The target is a NirD/YgiW/YdeI family stress tolerance protein.

Target sequence: MTRLALFAAVSVLATSALAYELTTVDQLQPYEQAALKGTVERVTDDDTFVFRDSTGTIRVYIGPHRMPVSVGEVITVKGQLDDDLPREIYADQLVLPDGQVVEVGGPYE

Starting minibinder: QSEEERRIRRFLRVFRRQLERLDKLKLSPDLDRLKRRVIRRIYEAIRALEAFEYNEVKIPTHVYKYRKLIRRMEKAARQ

The predicted pose of the binder on its target:
Amino acid sequence: MTRLALFAAVSVLATSALAYELTTVDQLQPYEQAALKGTVERVTDDDTFVFRDSTGTIRVYIGPHRMPVSVGEVITVKGQLDDDLPREIYADQLVLPDGQVVEVGGPYE
Amino acid sequence: QSEEERRIRRFLRVFRRQLERLDKLKLSPDLDRLKRRVIRRIYEAIRALEAFEYNEVKIPTHVYKYRKLIRRMEKAARQ
């Protein structure tokens, strides 16, 4: 009895973990599963790029993958921001201009 | 019923493997402080999972973040 209400409440709310909410760089909050549409401004590392939309820029980490995007491409980034500085999105998927979905990041092992 | 419990057990396995990777590392004093902080945060995540008192977006984000930090510490340990 004592844990049932807590368990049930967590279980019901867990369904939102699979949805990515459309947002902007300036409105993005930590630990929200988010989708952002914008442009690849700069590739800063083999696993990181700078992403720009109309509201600002943010770094995007893709994990141990070949960089699947190039400067100038308009993409959608799906992932989560953490609460550390500098601000960085931990990306799960990138949607390319042709609509192709590229899985990035990786399994949680 | 048990779907949440299976997911919790999966995350617990991942965090415990991350602790094992961290335990093997011999690092400089500055990186050792980072290692100890990451270990402490992983234990906090484990306790939250065991208590069924966790944020469902924060946990997978932390798995991803600590994987990144551990890989960087491992690279540093080889130098």
């Amino acid at each position: 009895m004592t844990r049932l209400a807590l368990f049930a409440a967590v279980s019901v709310l867990a369904t939102s973990a699979l949805a990515y909410e459309l947002t902007t760089v300036d409105q993005l909050q930590p630990y929200e599963q988010a989708a952002l549409k914008g442009t690849v401004e700069r590739v800063t590392d083999d696993d990181t790029f700078v992403f720009r939309d109309s509201t600002g820029t943010i770094r995007v980490y893709i994990g141990p993958h070949r960089m699947p995007v190039s400067v100038g491409e308009v993409i959608t980034v799906k992932g989560q921001l953490d609460d550390d500085l500098p601000r960085e999105i931990y990306a799960d998927q990138l949607v390319l201009p042709d609509g192709q979905v590229v899985e990035v990041g990786g399994p949680y092992e | 019923q048990s779907e949440e419990e299976r997911r919790i057990r999966r995350f617990l396995r991942v965090f415990r493997r991350q602790l094992e990777r961290l335990d093997k590392l011999k690092l400089s004093p500055d990186l050792d402080r980072l290692k100890r902080r990451v270990i402490r945060r992983i234990y906090e995540a484990i306790r939250a999972l065991e208590a069924f008192e966790y944020n469902e977006v924060k946990i997978p984000t932390h798995v991803y973040k600590y994987r990144k930090l551990i890989r960087r510490m491992e690279k540093a340990a080889r130098q």

All structures and binding outcomes here are computed, with designs compared by a model's score rather than by experiment.

What happens with the swaps E4D, in the binder's first helix, and F52Y, in a loop, where neither old residue steadily touches the target? The design is level with the start by the score, so the starting sequence remains the template, the best design so far. Neither new side chain finds a lasting contact, which probably explains the lack of effect.

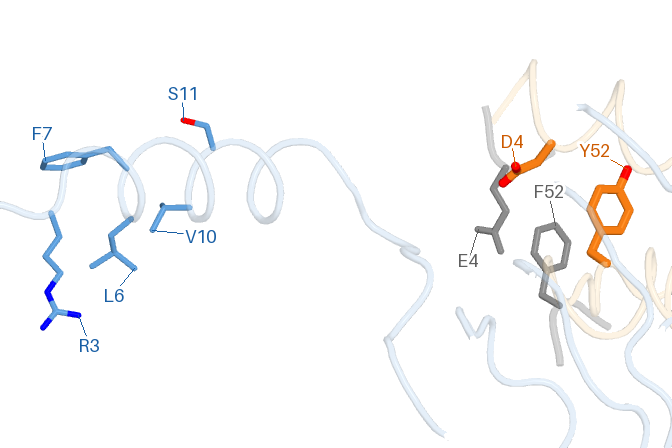
E4D and F52Y, with old side chains in gray, new ones in orange, and target residues R3, L6, F7, V10 and S11 in blue. Here and below, any dashes link polar atoms that lie close in one sampled model; the text goes by what most predictions agree on, which may be fewer bonds.

In the third helix, binder K65 forms salt bridges with target D82 and D84 and rests against target Y90. How does K65Q fare? It is far inferior by the score, and the template stays. No reliable binding arrangement is predicted, so there are no new contacts to inspect. Glutamine is polar but neutral, which suggests that these aspartates need a positive partner.

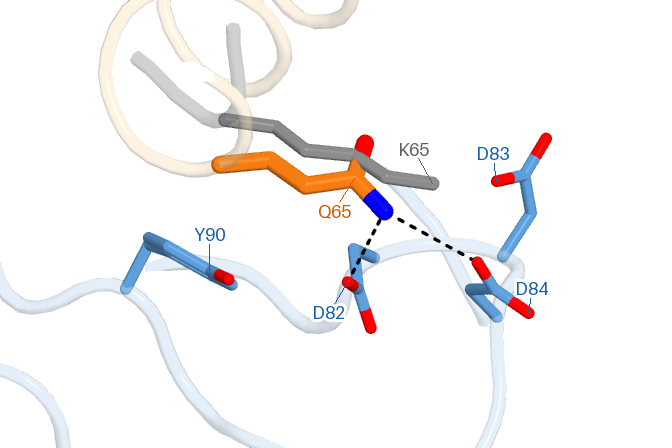
K65Q beside target D82, D83, D84 and Y90.

Also in the third helix, binder P60 lies against target Y108, while binder R71 only grazes target P64. What do P60K and R71E do together? The design is far superior by the score and becomes the template. K60 keeps the Y108 contact, forms a salt bridge with target D92 and hydrogen bonds to target Q33 and Q80. E71 meets target P64 and hydrogen bonds to target Y61, but sits near the like charge of target D47. The new charge pair at position 60 is a plausible source of the gain, though this design cannot separate the swaps.

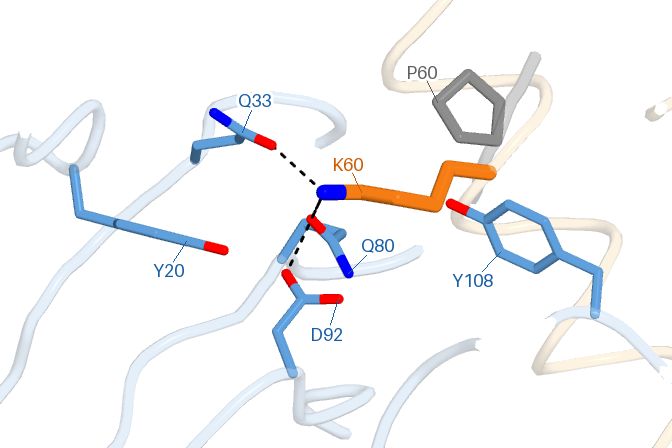
P60K among target Q33, Q80, D92 and Y108.

What comes of R10F and V14I in the first helix, where binder R10 brushes target Y108 and binder V14 sits against it? By the score, the pair is neither superior nor inferior, and it is not kept. F10 and I14 both lean on Y108, while binder F11 loses its contact with that ring. The larger hydrophobic groups may simply trade one contact for another.

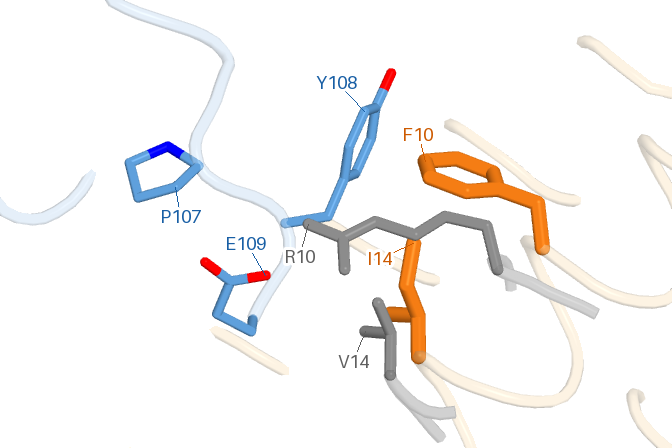
R10F and V14I near target P107, Y108 and E109.

Binder V57, in the third helix, nestles against target Y31, E32, Q33 and Q80, and its neighbor K58 also touches Y31. How does a design with V57P and K58F compare? It is inferior by the score, leaving the template unchanged. Both new residues keep the old partners. Elsewhere, binder R37 and R41 gain salt bridges, while binder K60 loses its hydrogen bond to target Q33. These mixed changes do not clearly explain the result, though proline's rigid backbone or the lost positive charge could contribute.

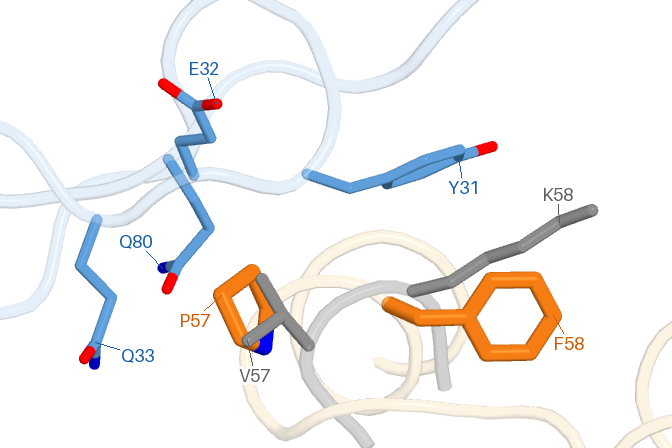
V57P and K58F with target Y31, E32, Q33 and Q80.

What if R17K, at a first-helix residue touching target E109, is combined with K65I, at the lysine that pairs with target D82 and D84 and touches target Y90? This design is far inferior by the score and is set aside. The model cannot place the binder with confidence. R17K preserves charge, whereas K65I puts a hydrophobic group in place of the aspartates' partner. Given the K65Q result, position 65 is the likelier cause.

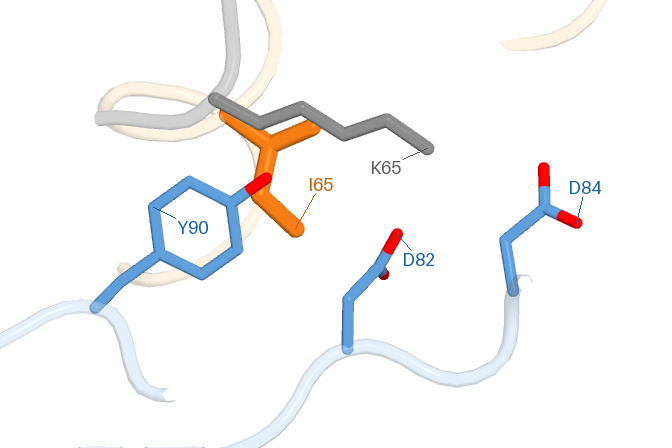
K65I beside target D82, D84 and Y90.

Binder Y64, in the third helix, contacts target Y90, D92, G105 and Y108, with hydrogen bonds to D92 and the target's G106 backbone. Binder R67 touches target P64, and binder R10 skims Y108. What follows from R10N, Y64N and R67N? The result is superior by the score, and all three swaps enter the template. N10 hydrogen bonds to target E109. N64 stays against Y90 and Y108, keeps the G106 bond and adds one to Y108, while N67 also bonds to the G106 backbone. Compact amides seem to suit the polar groups along this end of the target, but no single swap can be credited.

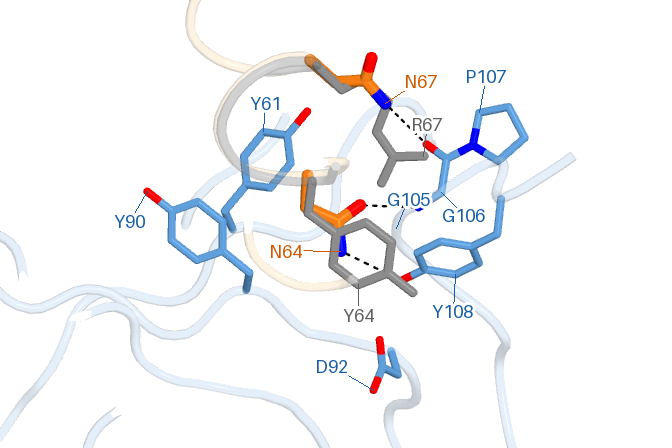
Y64N and R67N amid target Y90, D92, G105, G106 and Y108.

Binder R13, in the first helix, hardly reaches target E109, while binder K60 pairs with target D92 and lies along target Y108. Where do R13V and K60Y lead? They give a design that is far inferior by the score, so neither is kept. V13 has no lasting contact, and Y60 touches D92 and Y108 without a salt bridge. The binder shifts, and its N67 loses the bond to target G106. Losing the charge at position 60 is a likely reason.

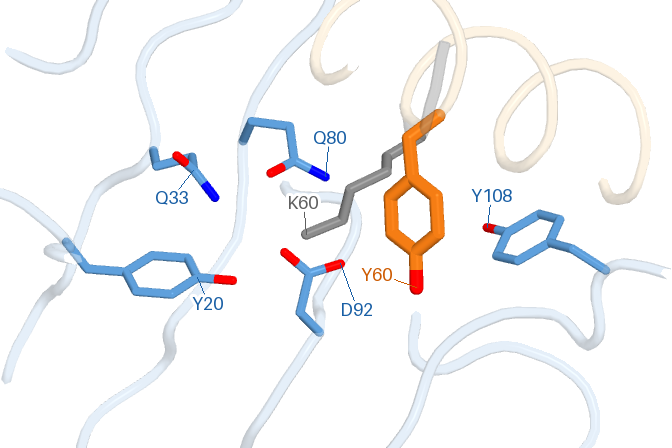
K60Y, from the design that also carries R13V, with target Q33, Q80, D92 and Y108.

How about R17Y and K60T, which replace the arginine bonded to the backbone of target E109 and the lysine paired with target D92? The template is far superior to this design by the score and stays in place. Y17 makes no steady contact, and T60 only grazes target Q80 and D92. Threonine is short and neutral, so it probably cannot stand in for lysine, although the lost bond at position 17 may also matter.

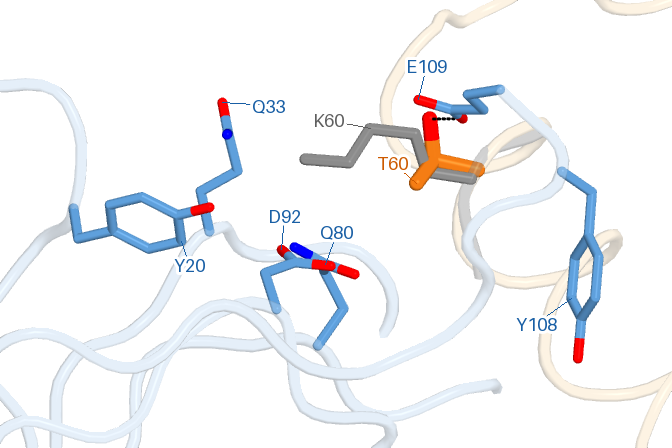
K60T with target Q80, D92, Y108 and E109.

Binder K68, in the third helix, lies against target Y61 and E88 and forms a salt bridge with the latter. What does K68R do on its own? It proves far inferior by the score, and the template keeps lysine. R68 retains the salt bridge and the Y61 contact, losing only the close packing with E88. The contacts do little to explain so large a drop, though arginine's broad, flat tip may fit this spot less well.

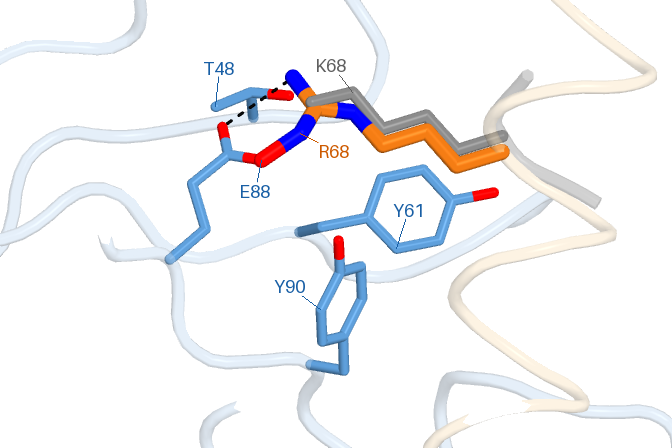
K68R among target T48, Y61, E88 and Y90.

Binder R17 bonds to the backbone of target E109, and binder N64 touches target Y90 while bonding to target G106 and Y108. What is the effect of R17M with N64E? By the score the design is far inferior, and it is dropped. M17 has no stable partner. E64 keeps both hydrogen bonds but no longer packs against Y108, and binder F11, V14 and N67 all lose contacts. An added negative charge may be unwelcome on this acidic surface, but its effect cannot be separated from the loss of R17.

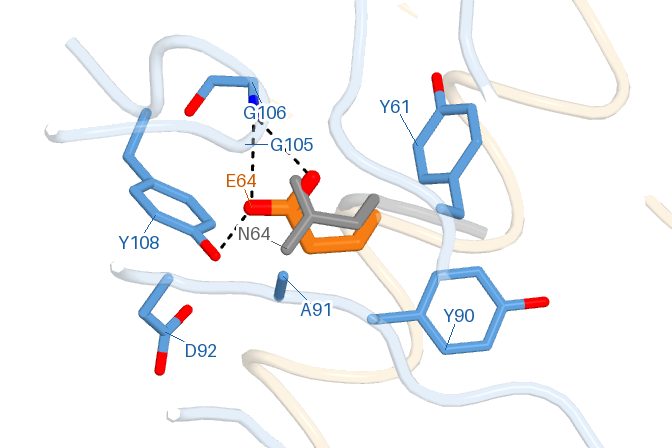
N64E with target Y90, D92, G105, G106 and Y108.

Binder F11 rests on target Y108, binder N64 engages target Y90, G106 and Y108, and binder E71 bonds to target Y61 near target D47. How do F11W, N64H and E71W perform together? The combination is far inferior by the score, and the template stands. W11 makes no steady contact and W71 scarcely meets D47. H64 hydrogen bonds to target D92 and Y108, but both it and binder N67 lack the bond to G106. The bulkier rings may fit poorly, though any of the swaps could be responsible.

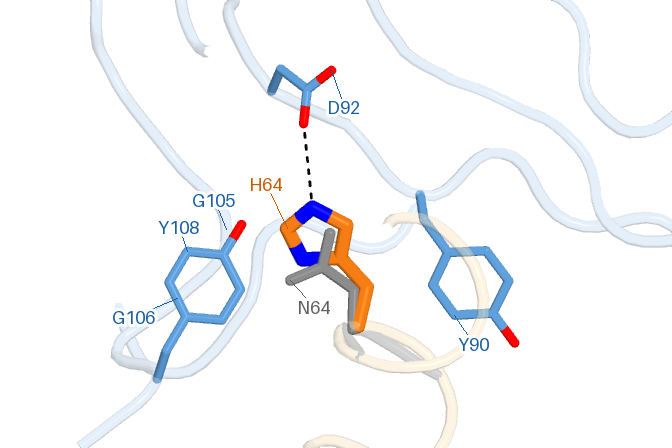
N64H, with the old binder laid onto the new pose, near target Y90, D92, G106 and Y108.

What results from R13P and K60V, given binder R13's faint contact with target E109 and binder K60's contacts with target D92 and Y108? The design comes out far inferior by the score and is not carried forward. P13 has no steady partner, and V60 only brushes target Q80 and D92. Valine cannot form the salt bridge, and proline may also disturb the first helix.

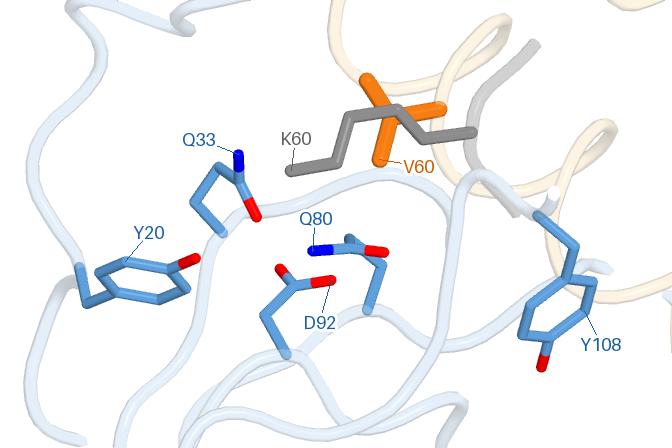
K60V among target Q33, Q80, D92 and Y108.

And what does K60Y do alone, replacing the lysine that pairs with target D92 and touches target Y108? It is far inferior by the score, so K60 stays. Y60 fits against target Q80, D92 and Y108 and even hydrogen bonds to D92. With this swap isolated, the likely lesson is that packing and a neutral hydrogen bond cannot replace the positive charge. That also fits the designs with proline, threonine or valine here.

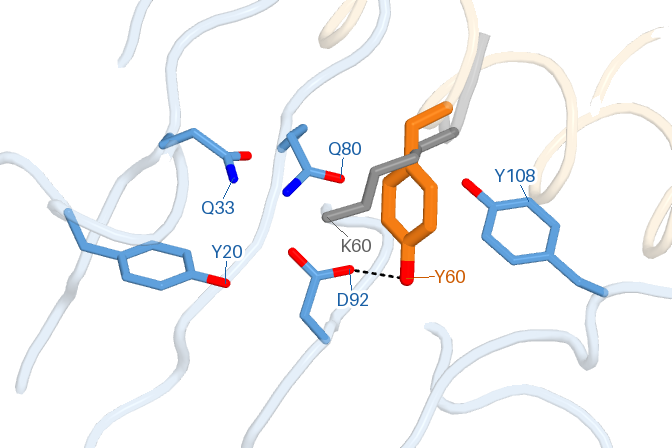
The single swap K60Y with target Q33, Q80, D92 and Y108.

Binder N10 hydrogen bonds to target E109, and binder V14 touches both E109 and target Y108. How do N10M and V14I turn out? Together they are far inferior by the score, and the template is unchanged. M10 just skims Y108, I14 touches Y108 but not E109, and binder F11 and N64 lose their packing against Y108. V14I appeared earlier in a design with no net change, so the lost N10 bond is the more tempting explanation, but that comparison used a different template.

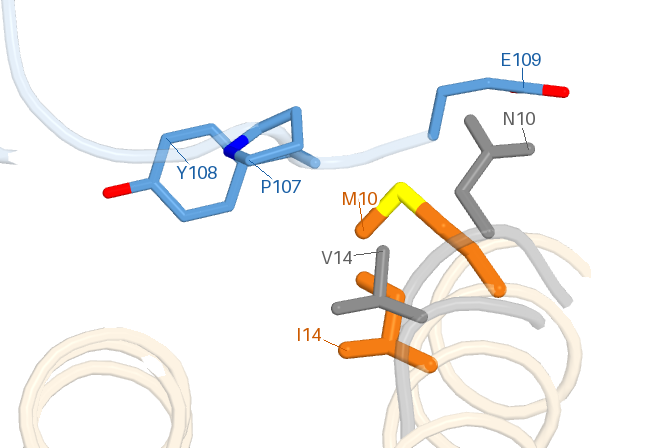
N10M and V14I near target P107, Y108 and E109.

Binder E71 hydrogen bonds to target Y61 and sits close to the negative charge of target D47. What happens when E71R restores the starting residue? The design is superior by the score and becomes the template. R71 forms salt bridges with target D46 and D47 and lies against target Y61 and P64, while binder K75 gains a salt bridge with target D45. Turning repulsion into attraction probably accounts for the gain. It also suggests that P60K drove the earlier improvement in which R71E took part.

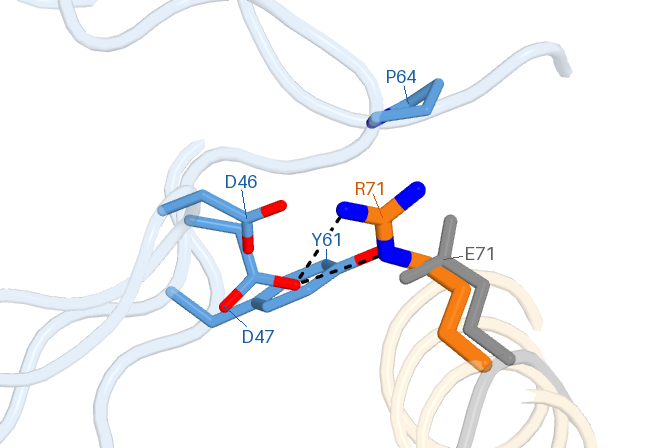
E71R beside target D46, D47, Y61 and P64.

The best design overall carries R10N, P60K, Y64N and R67N. It is far superior to the start by the score, and its interface is predicted with confidence.

Final sequence: QSEEERRIRNFLRVFRRQLERLDKLKLSPDLDRLKRRVIRRIYEAIRALEAFEYNEVKIKTHVNKYNKLIRRMEKAARQ

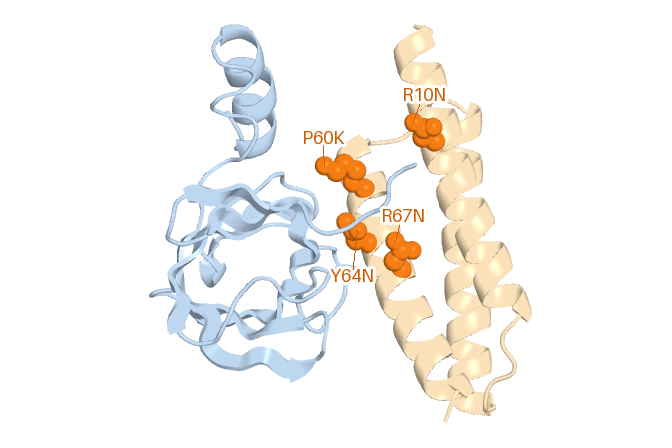
The whole final complex, with the target in pale blue, the binder in pale orange and the side chains that differ from the start as orange spheres.

The predictions favor a binder whose third helix presents positive side chains to the target's acidic residues. Single swaps give the clearest support to lysine at binder position 60 for target D92, lysine at 65 for target D82 and D84, lysine at 68 for target E88, and arginine at 71 for target D46 and D47. In the final model, binder R72 and K75 extend this charged face to target D45, while binder V57, K58, T61 and H62 gather around target Y31.

Along the target's stretch from G106 to E109, the predictions favor small, neutral hydrogen-bonding side chains, with asparagines at binder positions 10, 64 and 67 supported as a group. Binder F11, V14 and V63 supply hydrophobic packing around target Y108, and binder R17 bonds to the backbone of target E109.

The predictions argue against removing the charge at binder position 60 or 65, placing an acid at 71, or assuming that arginine can replace lysine at 68. With less certainty, because those swaps came in combinations, they also disfavor glutamate or histidine at 64, tryptophan at 11 or 71, and proline at 13 or 57.